# Designing an antibody against a molybdopterin synthase sulfur carrier

The target was the sulfur carrier subunit of molybdopterin synthase from Pseudoalteromonas, a small protein that delivers sulfur during molybdenum cofactor synthesis.

Target sequence: MNKILFFAQLRERLECENVLIDVSGLSVSELREFLAQKNEHWKTWILDKDVLVAINQTLAAGDSRIESGDEIAMFPPVTGG

The site centered on a helical stretch bearing E30, E33, F34, Q37 and K38, followed by N39, E40 and H41. Beside it lay strands and loops running from E15 to L26.

The starting antibody Fv: VH: EVQLVQSGAEVKKPGASVKVSCKASGYTFTNYILYWVRQAPGQGLEWIGEIWTKVGHTNFNEKFKSRATLTVDTSTSTAYLELSSLRSEDTAVYYCARIGEDTYWGQGTLVTVSS VL: DIQMTQSPSSLSASVGDRVTITCKASQNVKRVLAWFQQKPGKAPKGLIRSASTLESGVPSRFSGSGSGTDFTLTISSLQPEDFATYYCQQDYYTPSTFGQGTKVEIK

The predicted pose of the binder on its target:
């Protein structure tokens, strides 16, 4: 089981702070696709736009694998300046 | 035209297993999540679980997790539900459903469990 | 698990009537709420997704509203083909859960 937290404008656009769902075994890239397929309304914000993903508070690459019990944070990239 | 065609009705004894198939056509099979839902006679709808057809990832209602297996065969665009250790209360119509932009349901498969 | 409670459990109405069915979730399910129609001996048919989005091919007399815990399905002018049982479904929490159904009889 995994807890997925949505922050900043992503939380606002998805109208959702978090979900509790088993996504163990998926890569970060696959997670984004999976969530967009579960809720088409989220596709623009989760899949079509850049999203940063952290696994257990450490920024993760798209090919990083999610394990059971991992806490996942998703947030929009912050532009410098 | 999107279609989900399920296997035919089954009669089983308590303790047996059943495997229901759901063949998809008219869309790209790997682009959607499939749900499995059942409906006991005269009762409402009960969600069993889901499978993301692209990679075979599953989530289950805990009630079924120990007895249910969801699989897919992407080469034939077919999803399967296997339910083991059947009991009389498992008598129901079992449906597959594609979720997403529009919802499509299979025609249903009656599974009867009786001694 | 999230309990979905529909009201009424059944109703009778005449052709042309406005029919309202409510669905109450035991916890906030945001807008992740769908409505289905099921006729006797048939599979359910999707009507509304995401609380208010009409599925393709569904007549415009059907509409949905609400968010959070309270949701409504409305049929603005009941037709003879609308006699059926209607279900709501939340899909925000696992397991996804359905309301107990509302049977609409035409009289």
């Amino acid at each position: 089981m995994n807890k997925i937290l949505f922050f900043a404008q992503l939380r606002e656009r998805l109208e959702c702070e978090n979900v509790l769902i088993d996504v163990s075994g998926l890569s970060v890239s696959e997670l984004r696709e999976f969530l967009a397929q579960k809720n088409e309304h989220w596709k623009t914000w989760i899949l079509d736009k850049d999203v940063l993903v952290a696994i257990n508070q450490t920024l993760a690459a798209g090919d990083s694998r999610i394990e059971s019990g991992d806490e996942i944070a998703m947030f929009p990239p912050v532009t410098g300046g | 035209e999107v279609q989900l065609v399920q296997s035919g009705a089954e009669v089983k004894k308590p303790g047996a297993s059943v495997k229901v198939s759901c063949k998809a056509s008219g869309y790209t099979f790997t682009n959607y999540i499939l749900y499995w839902v059942r409906q006991a006679p005269g009762q409402g709808l009960e969600w069993i679980g889901e499978i993301w057809t692209k990679v075979g990832h599953t989530n289950f209602n805990e009630k079924f997790k120990s007895r249910a297996t969801l699989t897919v065969d992407t080469s034939t665009s077919t999803a399967y539900l296997e339910l083991s250790s059947l009991r009389s209360e498992d008598t129901a119509v079992y449906y597959c459903a594609r979720i997403g932009e529009d919802t499509y349901w299979g025609q249903g498969t009656l599974v009867t469990v009786s001694s | 698990d999230i309990q979905m409670t529909q009201s009424p459990s059944s109703l009778s109405a005449s052709v042309g009537d406005r029919v309202t069915i409510t669905c109450k979730a035991s916890q906030n399910v945001k807008r992740v709420l769908a409505w289905f129609q099921q006729k006797p001996g048939k599979a359910p048919k999707g009507l509304i997704r995401s609380a208010s989005t009409l599925e393709s091919g569904v007549p415009s007399r059907f509409s949905g509203s609400g968010s959070g815990t309270d949701f409504t399905l409305t049929i603005s002018s009941l037709q003879p083909e609308d006699f059926a049982t209607y279900y709501c479904q939340q899909d925000y929490y696992t397991p996804s859960t359905f309301g107990q159904g509302t049977k609409v009889e035409i009289k």

Antibody residues are marked heavy or light and numbered sequentially along each chain. Every structure and binding outcome here was computed, with no affinity measurements behind it. Each variant was built on the baseline, the best design up to that point, and compared with it.

## CDR-H2 and CDR-L3

The first variant combined heavy E50→K with light Y92→H. Heavy E50 had formed a salt bridge with target K38, while light Y92 had rested against target C16 and V19 and hydrogen-bonded to the N18 backbone. The pair was predicted to weaken binding greatly, and no reliable pose emerged. Placing a lysine opposite K38 probably turned attraction into repulsion, although the histidine may have contributed.

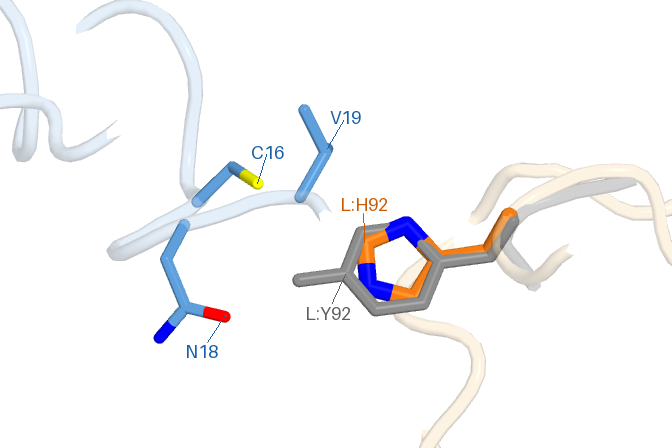
Light Y92→H near target C16, N18 and V19, with the variant laid onto the earlier pose; in close-ups, old side chains are gray, new ones orange and target residues blue. Dashes in these pictures mark polar contacts in a single prediction; a bond that most other predictions lack is treated as absent in the text.

Heavy W52→V came next, with light Y92→L. The tryptophan had spread across target L26, E30, E33, F34 and Q37, also hydrogen-bonding to Q37, and the tyrosine had lain by C16 and V19. This variant came out behind in the prediction. Its placement was uncertain, but valine was plausibly too small to cover the same surface.

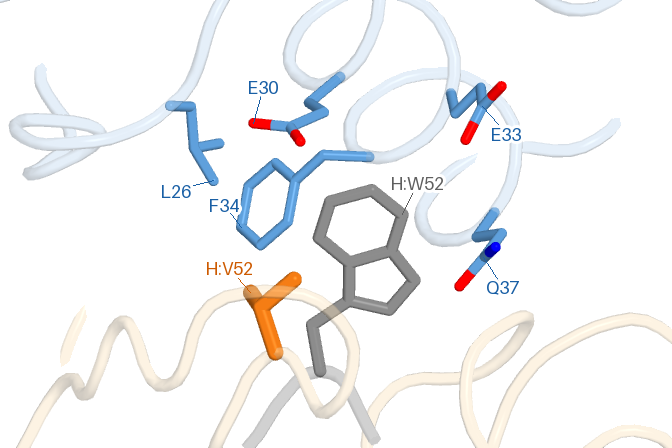
Heavy W52→V beside target L26, E30, E33, F34 and Q37.

Another variant paired heavy H57→S with light T94→V. The histidine had hydrogen-bonded to the target's D22 backbone and touched V23, L26 and F34, whereas the threonine had only grazed I21. Predicted binding was about the same, and the baseline stayed. The antibody sat differently, however, with heavy S57 hydrogen-bonding to target N39 and light V94 against Q37 and K38. That shift made it hard to judge either mutation in the original pose.

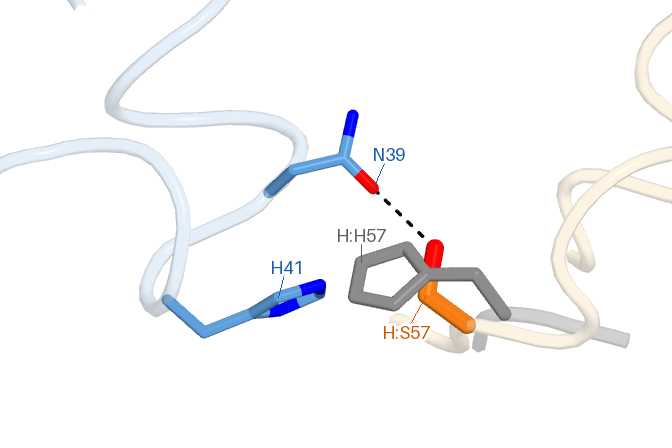
Heavy H57→S near target N39 and H41, with the old binder laid onto the new pose.

## CDR-H1 and its neighbors along the helix

Heavy I33→Y was tried together with light R31→I and light R49→N. Heavy I33 had nestled against target F34, Q37 and K38, light R31 had brushed E15, and light R49, a framework residue, had formed a salt bridge with E40. The calculation strongly disfavored the combination and gave no dependable pose. Crowding at the helix and the loss of positive charge near two glutamates were both possible causes.

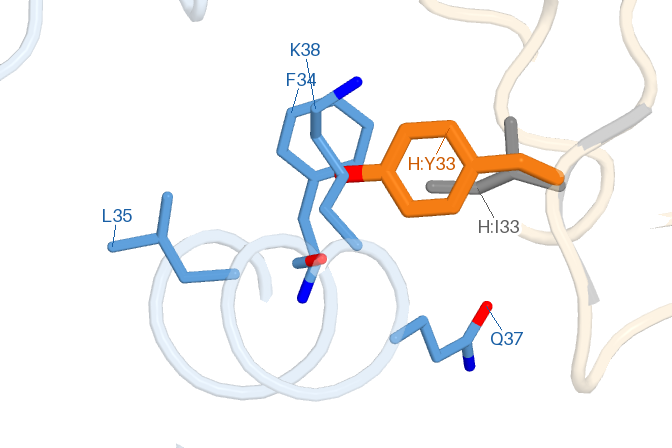
Heavy I33→Y near target F34, L35, Q37 and K38, with the variant laid onto the earlier pose.

Heavy Y32→D, made alone, replaced a ring that had only skimmed target Q37. It was predicted to bind more tightly and became the baseline. The aspartate made just as little contact, and heavy W52 lost both its packing and its hydrogen bond with Q37, so the contacts did not explain the gain.

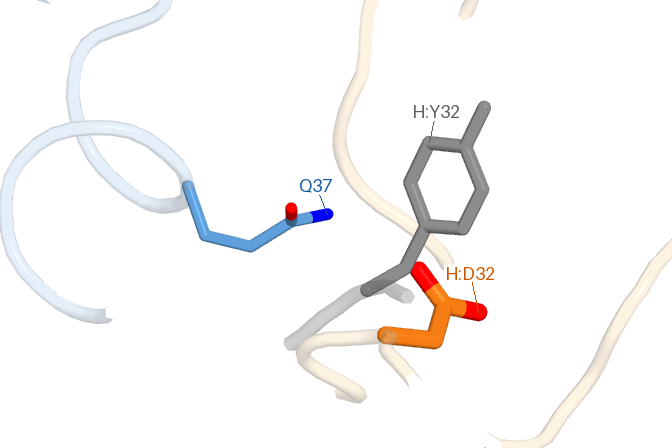
Heavy Y32→D beside target Q37.

Three valines then went in: heavy D32→V, heavy W52→V and light Y92→V. The aspartate had been marginal at target Q37, the tryptophan had covered L26, E30, E33 and F34, and the tyrosine had contacted C16 and the N18 backbone. The modelled interface deteriorated. Heavy V32 stayed marginal, heavy V52 reached only F34, and light V92 met V19. New hydrogen bonds formed elsewhere, but heavy K54 lost its salt bridge to target E33. Reduced coverage at heavy 52 was a likely contributor, since both variants with valine there had fallen behind.

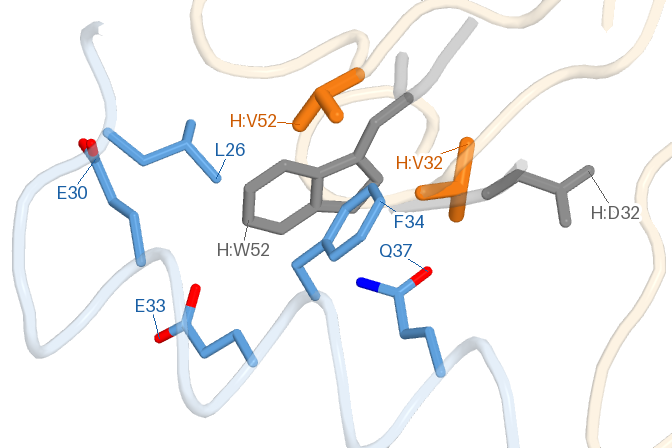
Heavy W52→V and D32→V with target L26, E30, E33, F34 and Q37.

Heavy N59→Q lengthened a CDR-H2 side chain that had leaned on target D22. Predicted binding hardly moved, and the mutation was not kept. The glutamine touched target I21 and hydrogen-bonded to the D22 backbone, while light D91 gained a salt bridge with K38. The new polar contacts may only have repaid the cost of displacing water.

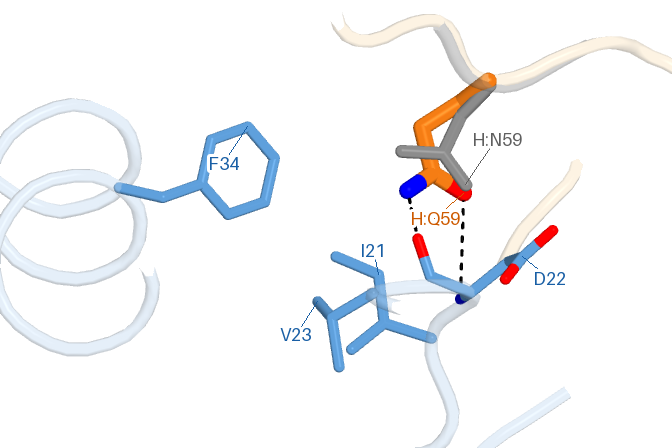
Heavy N59→Q near target I21, D22, V23 and F34.

Heavy I33→Y was then tested alone, again replacing the side chain that met target F34, Q37 and K38. It was predicted to bind far more weakly, and no convincing pose was found. This mutation was therefore enough to disrupt the model without any light-chain changes. Most likely the long, rigid tyrosine could not fit where isoleucine had sat against the helix.

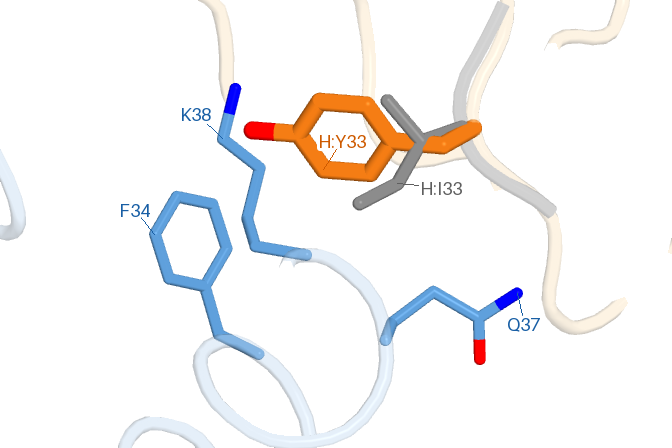
Heavy I33→Y beside target F34, Q37 and K38.

The next variant carried heavy N31→D, heavy D32→Y and heavy W52→F. Heavy N31 had hydrogen-bonded through its backbone to target Q37, heavy D32 had scarcely reached that residue, and heavy W52 had lain over L26, E30, E33 and F34. It came out far ahead in the prediction and became the baseline.

Heavy F52 covered the same patch plus Q37. Heavy D31 kept the backbone bond, the restored Y32 remained peripheral, and the backbones of heavy T30 and I33 added bonds to Q37. Heavy E50 now packed against target K38, and an unfavorable approach between heavy E101 and target E40 disappeared, though heavy H57 lost contact with F34. The smaller ring may have let the loops settle closer to the helix, but no variant isolated its effect.

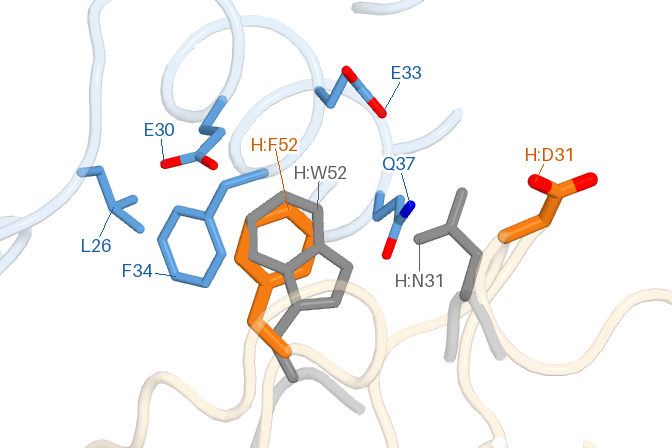
Heavy W52→F and N31→D with target L26, E30, E33, F34 and Q37.

Heavy Y35→Q, heavy E50→Q and heavy F52→H followed as a set. The tyrosine had hydrogen-bonded to target K38, the glutamate had paired with its charge, and the phenylalanine had covered the patch around F34. The modelled interface deteriorated sharply, leaving no trustworthy pose. Neutralizing the lysine's partner and putting a polar ring against L26 and F34 could each have been costly.

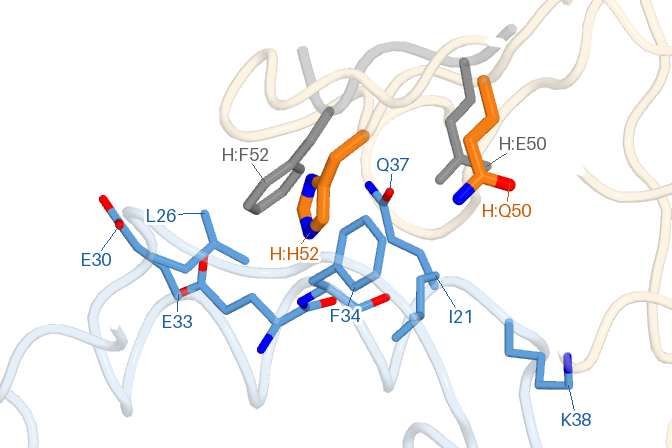
Heavy F52→H and E50→Q with target I21, L26, E30, E33, F34, Q37 and K38.

## The light chain and the surroundings of target K38

Light S50→R was combined with light Y92→L. The serine had hydrogen-bonded to target H41, and the tyrosine had contacted C16, V19 and the N18 backbone. The calculation favored this variant, and both mutations were carried forward. Light R50 formed a salt bridge with target E15 and lay against H41, while light L92 only grazed C16 and V19. Heavy E101 also stopped packing against target E40. The long, positive arginine seemed suited to this acidic edge, though the gain belonged to the pair.

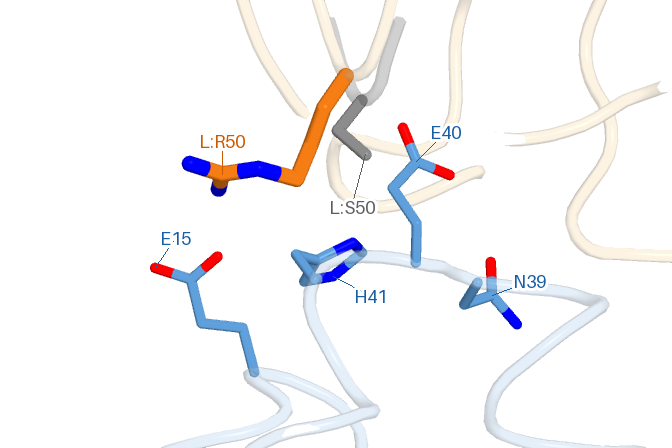
Light S50→R near target E15, N39, E40 and H41.

Heavy K54→N, heavy G100→K and light D91→Y were introduced together. Heavy K54 had formed a salt bridge with target E33, heavy G100 in CDR-H3 had been just within reach of E40, and light D91 had paired with K38. The variant was predicted to bind much more weakly and could not be placed reliably. Removing both salt bridges was a plausible cause, as was the bulk added in place of glycine.

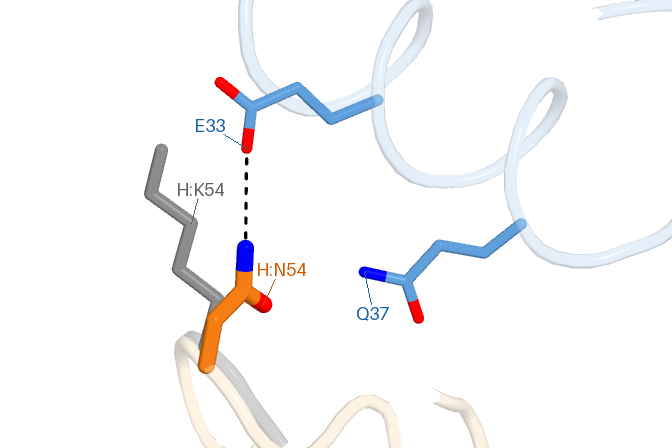
Heavy K54→N beside target E33 and Q37.

Heavy Y35→F removed just the hydroxyl that had hydrogen-bonded to target K38. The prediction was essentially level, so tyrosine stayed. Heavy F35 made no consistent target contact, while heavy E101 picked up target E40 and light K30 picked up C16. The hydrogen bond appeared dispensable, perhaps because K38 still had acidic partners.

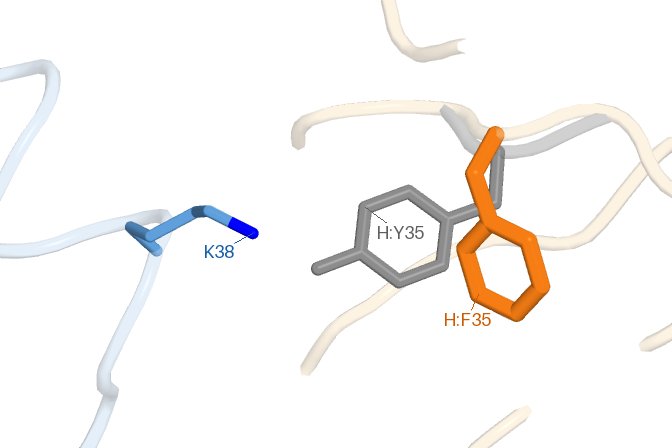
Heavy Y35→F beside target K38.

Light R50→H replaced the arginine that had bridged to target E15 and touched H41. The calculation showed no real preference, and arginine was retained. Histidine kept the H41 contact without the salt bridge. This suggested that packing against H41, or the accompanying leucine at light 92, had mattered more to the earlier gain than the charge pair.

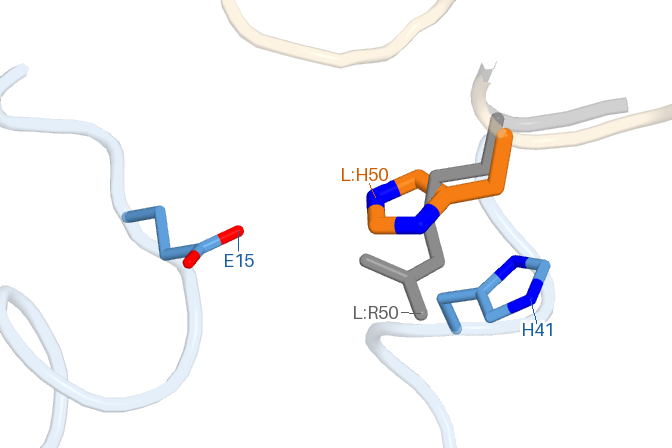
Light R50→H near target E15 and H41.

Light L92→I reshaped a side chain that had made only glancing contact with target C16 and V19. It came out about even in the prediction and was not adopted. Isoleucine packed against target V19 and W42, so this edge apparently accepted either hydrophobic shape without rewarding the closer contact.

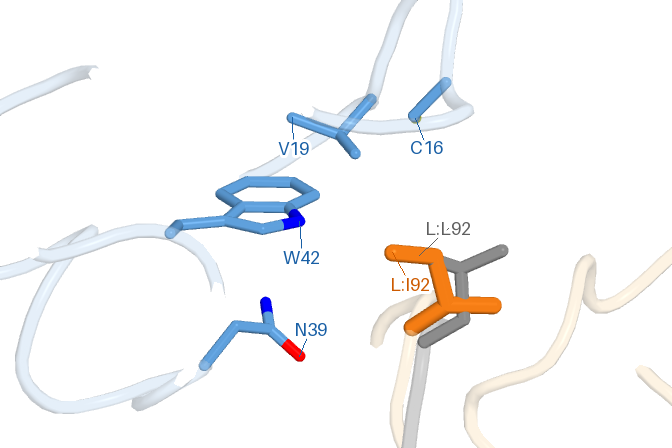
Light L92→I near target C16, V19, N39 and W42.

Heavy D31→S was paired with light V32→D. The aspartate had bonded to target Q37 through its backbone, and the valine had brushed N39. Predicted binding was little changed, leaving the baseline in place. Serine kept the bond, as expected for a main-chain interaction, and light D32 remained peripheral. Heavy N59 gained contact with target I21, while the salt bridges from light R49 to E40 and light D91 to K38 disappeared, suggesting that neither was essential.

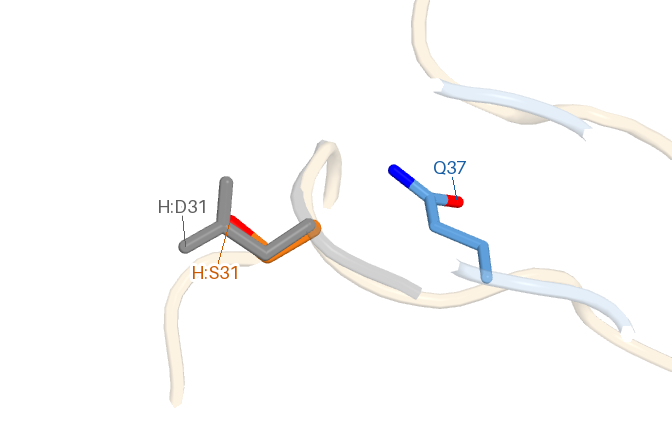
Heavy D31→S beside target Q37.

Heavy I33→A and heavy Y35→T shortened two nearby side chains. The isoleucine had fitted against target F34, Q37 and K38, with a backbone bond to Q37, and the tyrosine had hydrogen-bonded to K38. This variant fell far behind in the prediction, with no credible pose. Since the tyrosine's hydroxyl had been expendable, lost packing from one or both side chains was the likelier explanation.

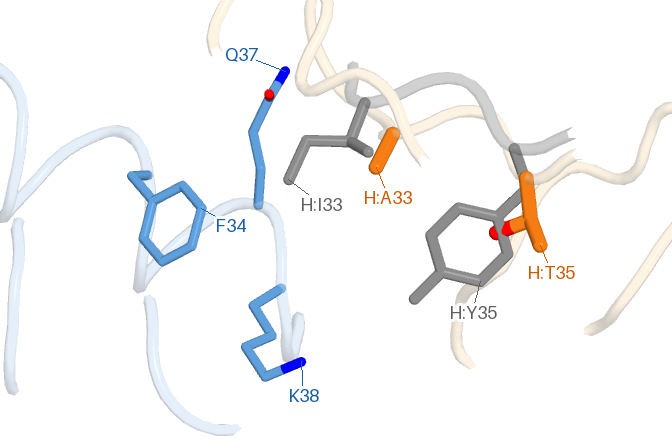
Heavy I33→A and Y35→T with target F34, Q37 and K38.

## What the target wants from a binder

The best design carried heavy N31→D, heavy W52→F, light S50→R and light Y92→L. It had a confidently modelled interface and was predicted to bind far more tightly than the starting antibody.

Its sequence: VH: EVQLVQSGAEVKKPGASVKVSCKASGYTFTDYILYWVRQAPGQGLEWIGEIFTKVGHTNFNEKFKSRATLTVDTSTSTAYLELSSLRSEDTAVYYCARIGEDTYWGQGTLVTVSS VL: DIQMTQSPSSLSASVGDRVTITCKASQNVKRVLAWFQQKPGKAPKGLIRRASTLESGVPSRFSGSGSGTDFTLTISSLQPEDFATYYCQQDLYTPSTFGQGTKVEIK

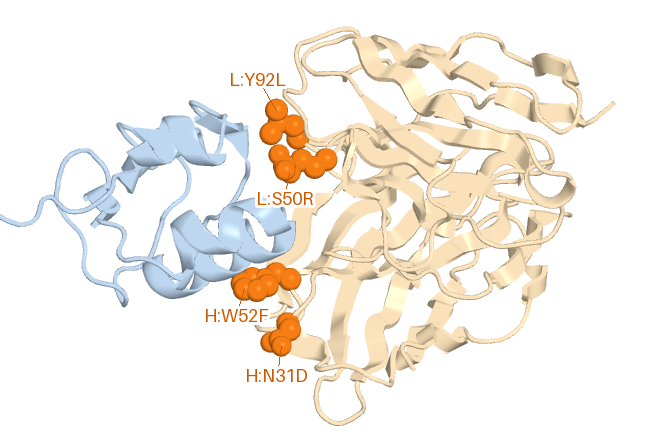
The final complex, with the target pale blue, the binder pale orange and side chains that differ from the start as orange spheres.

The predictions favored a close fit to the target's helix. That meant a medium, branched hydrophobic residue at heavy 33 against F34, Q37 and K38, and an aromatic at heavy 52 over L26 and F34, with phenylalanine in the best design. Target Q37 was held by the backbones of heavy 30, 31 and 33, so loop position probably mattered more there than side-chain identity.

The favored designs also kept an acid at heavy 50 opposite target K38 and a lysine at heavy 54 opposite E33, although neither was tested alone. Other positions allowed more freedom: tyrosine or phenylalanine at heavy 35, asparagine or glutamine at heavy 59, arginine or histidine at light 50, and leucine or isoleucine at light 92.

The clearest thing to avoid in the predictions was tyrosine at heavy 33. Combinations that shrank heavy 33 and 35, put valine or histidine at heavy 52, or removed the charge at heavy 50 or 54 were also disfavored. Individual polar contacts often came and went with little predicted effect, so the calculations favored preserving the fit around the helix over adding more of them.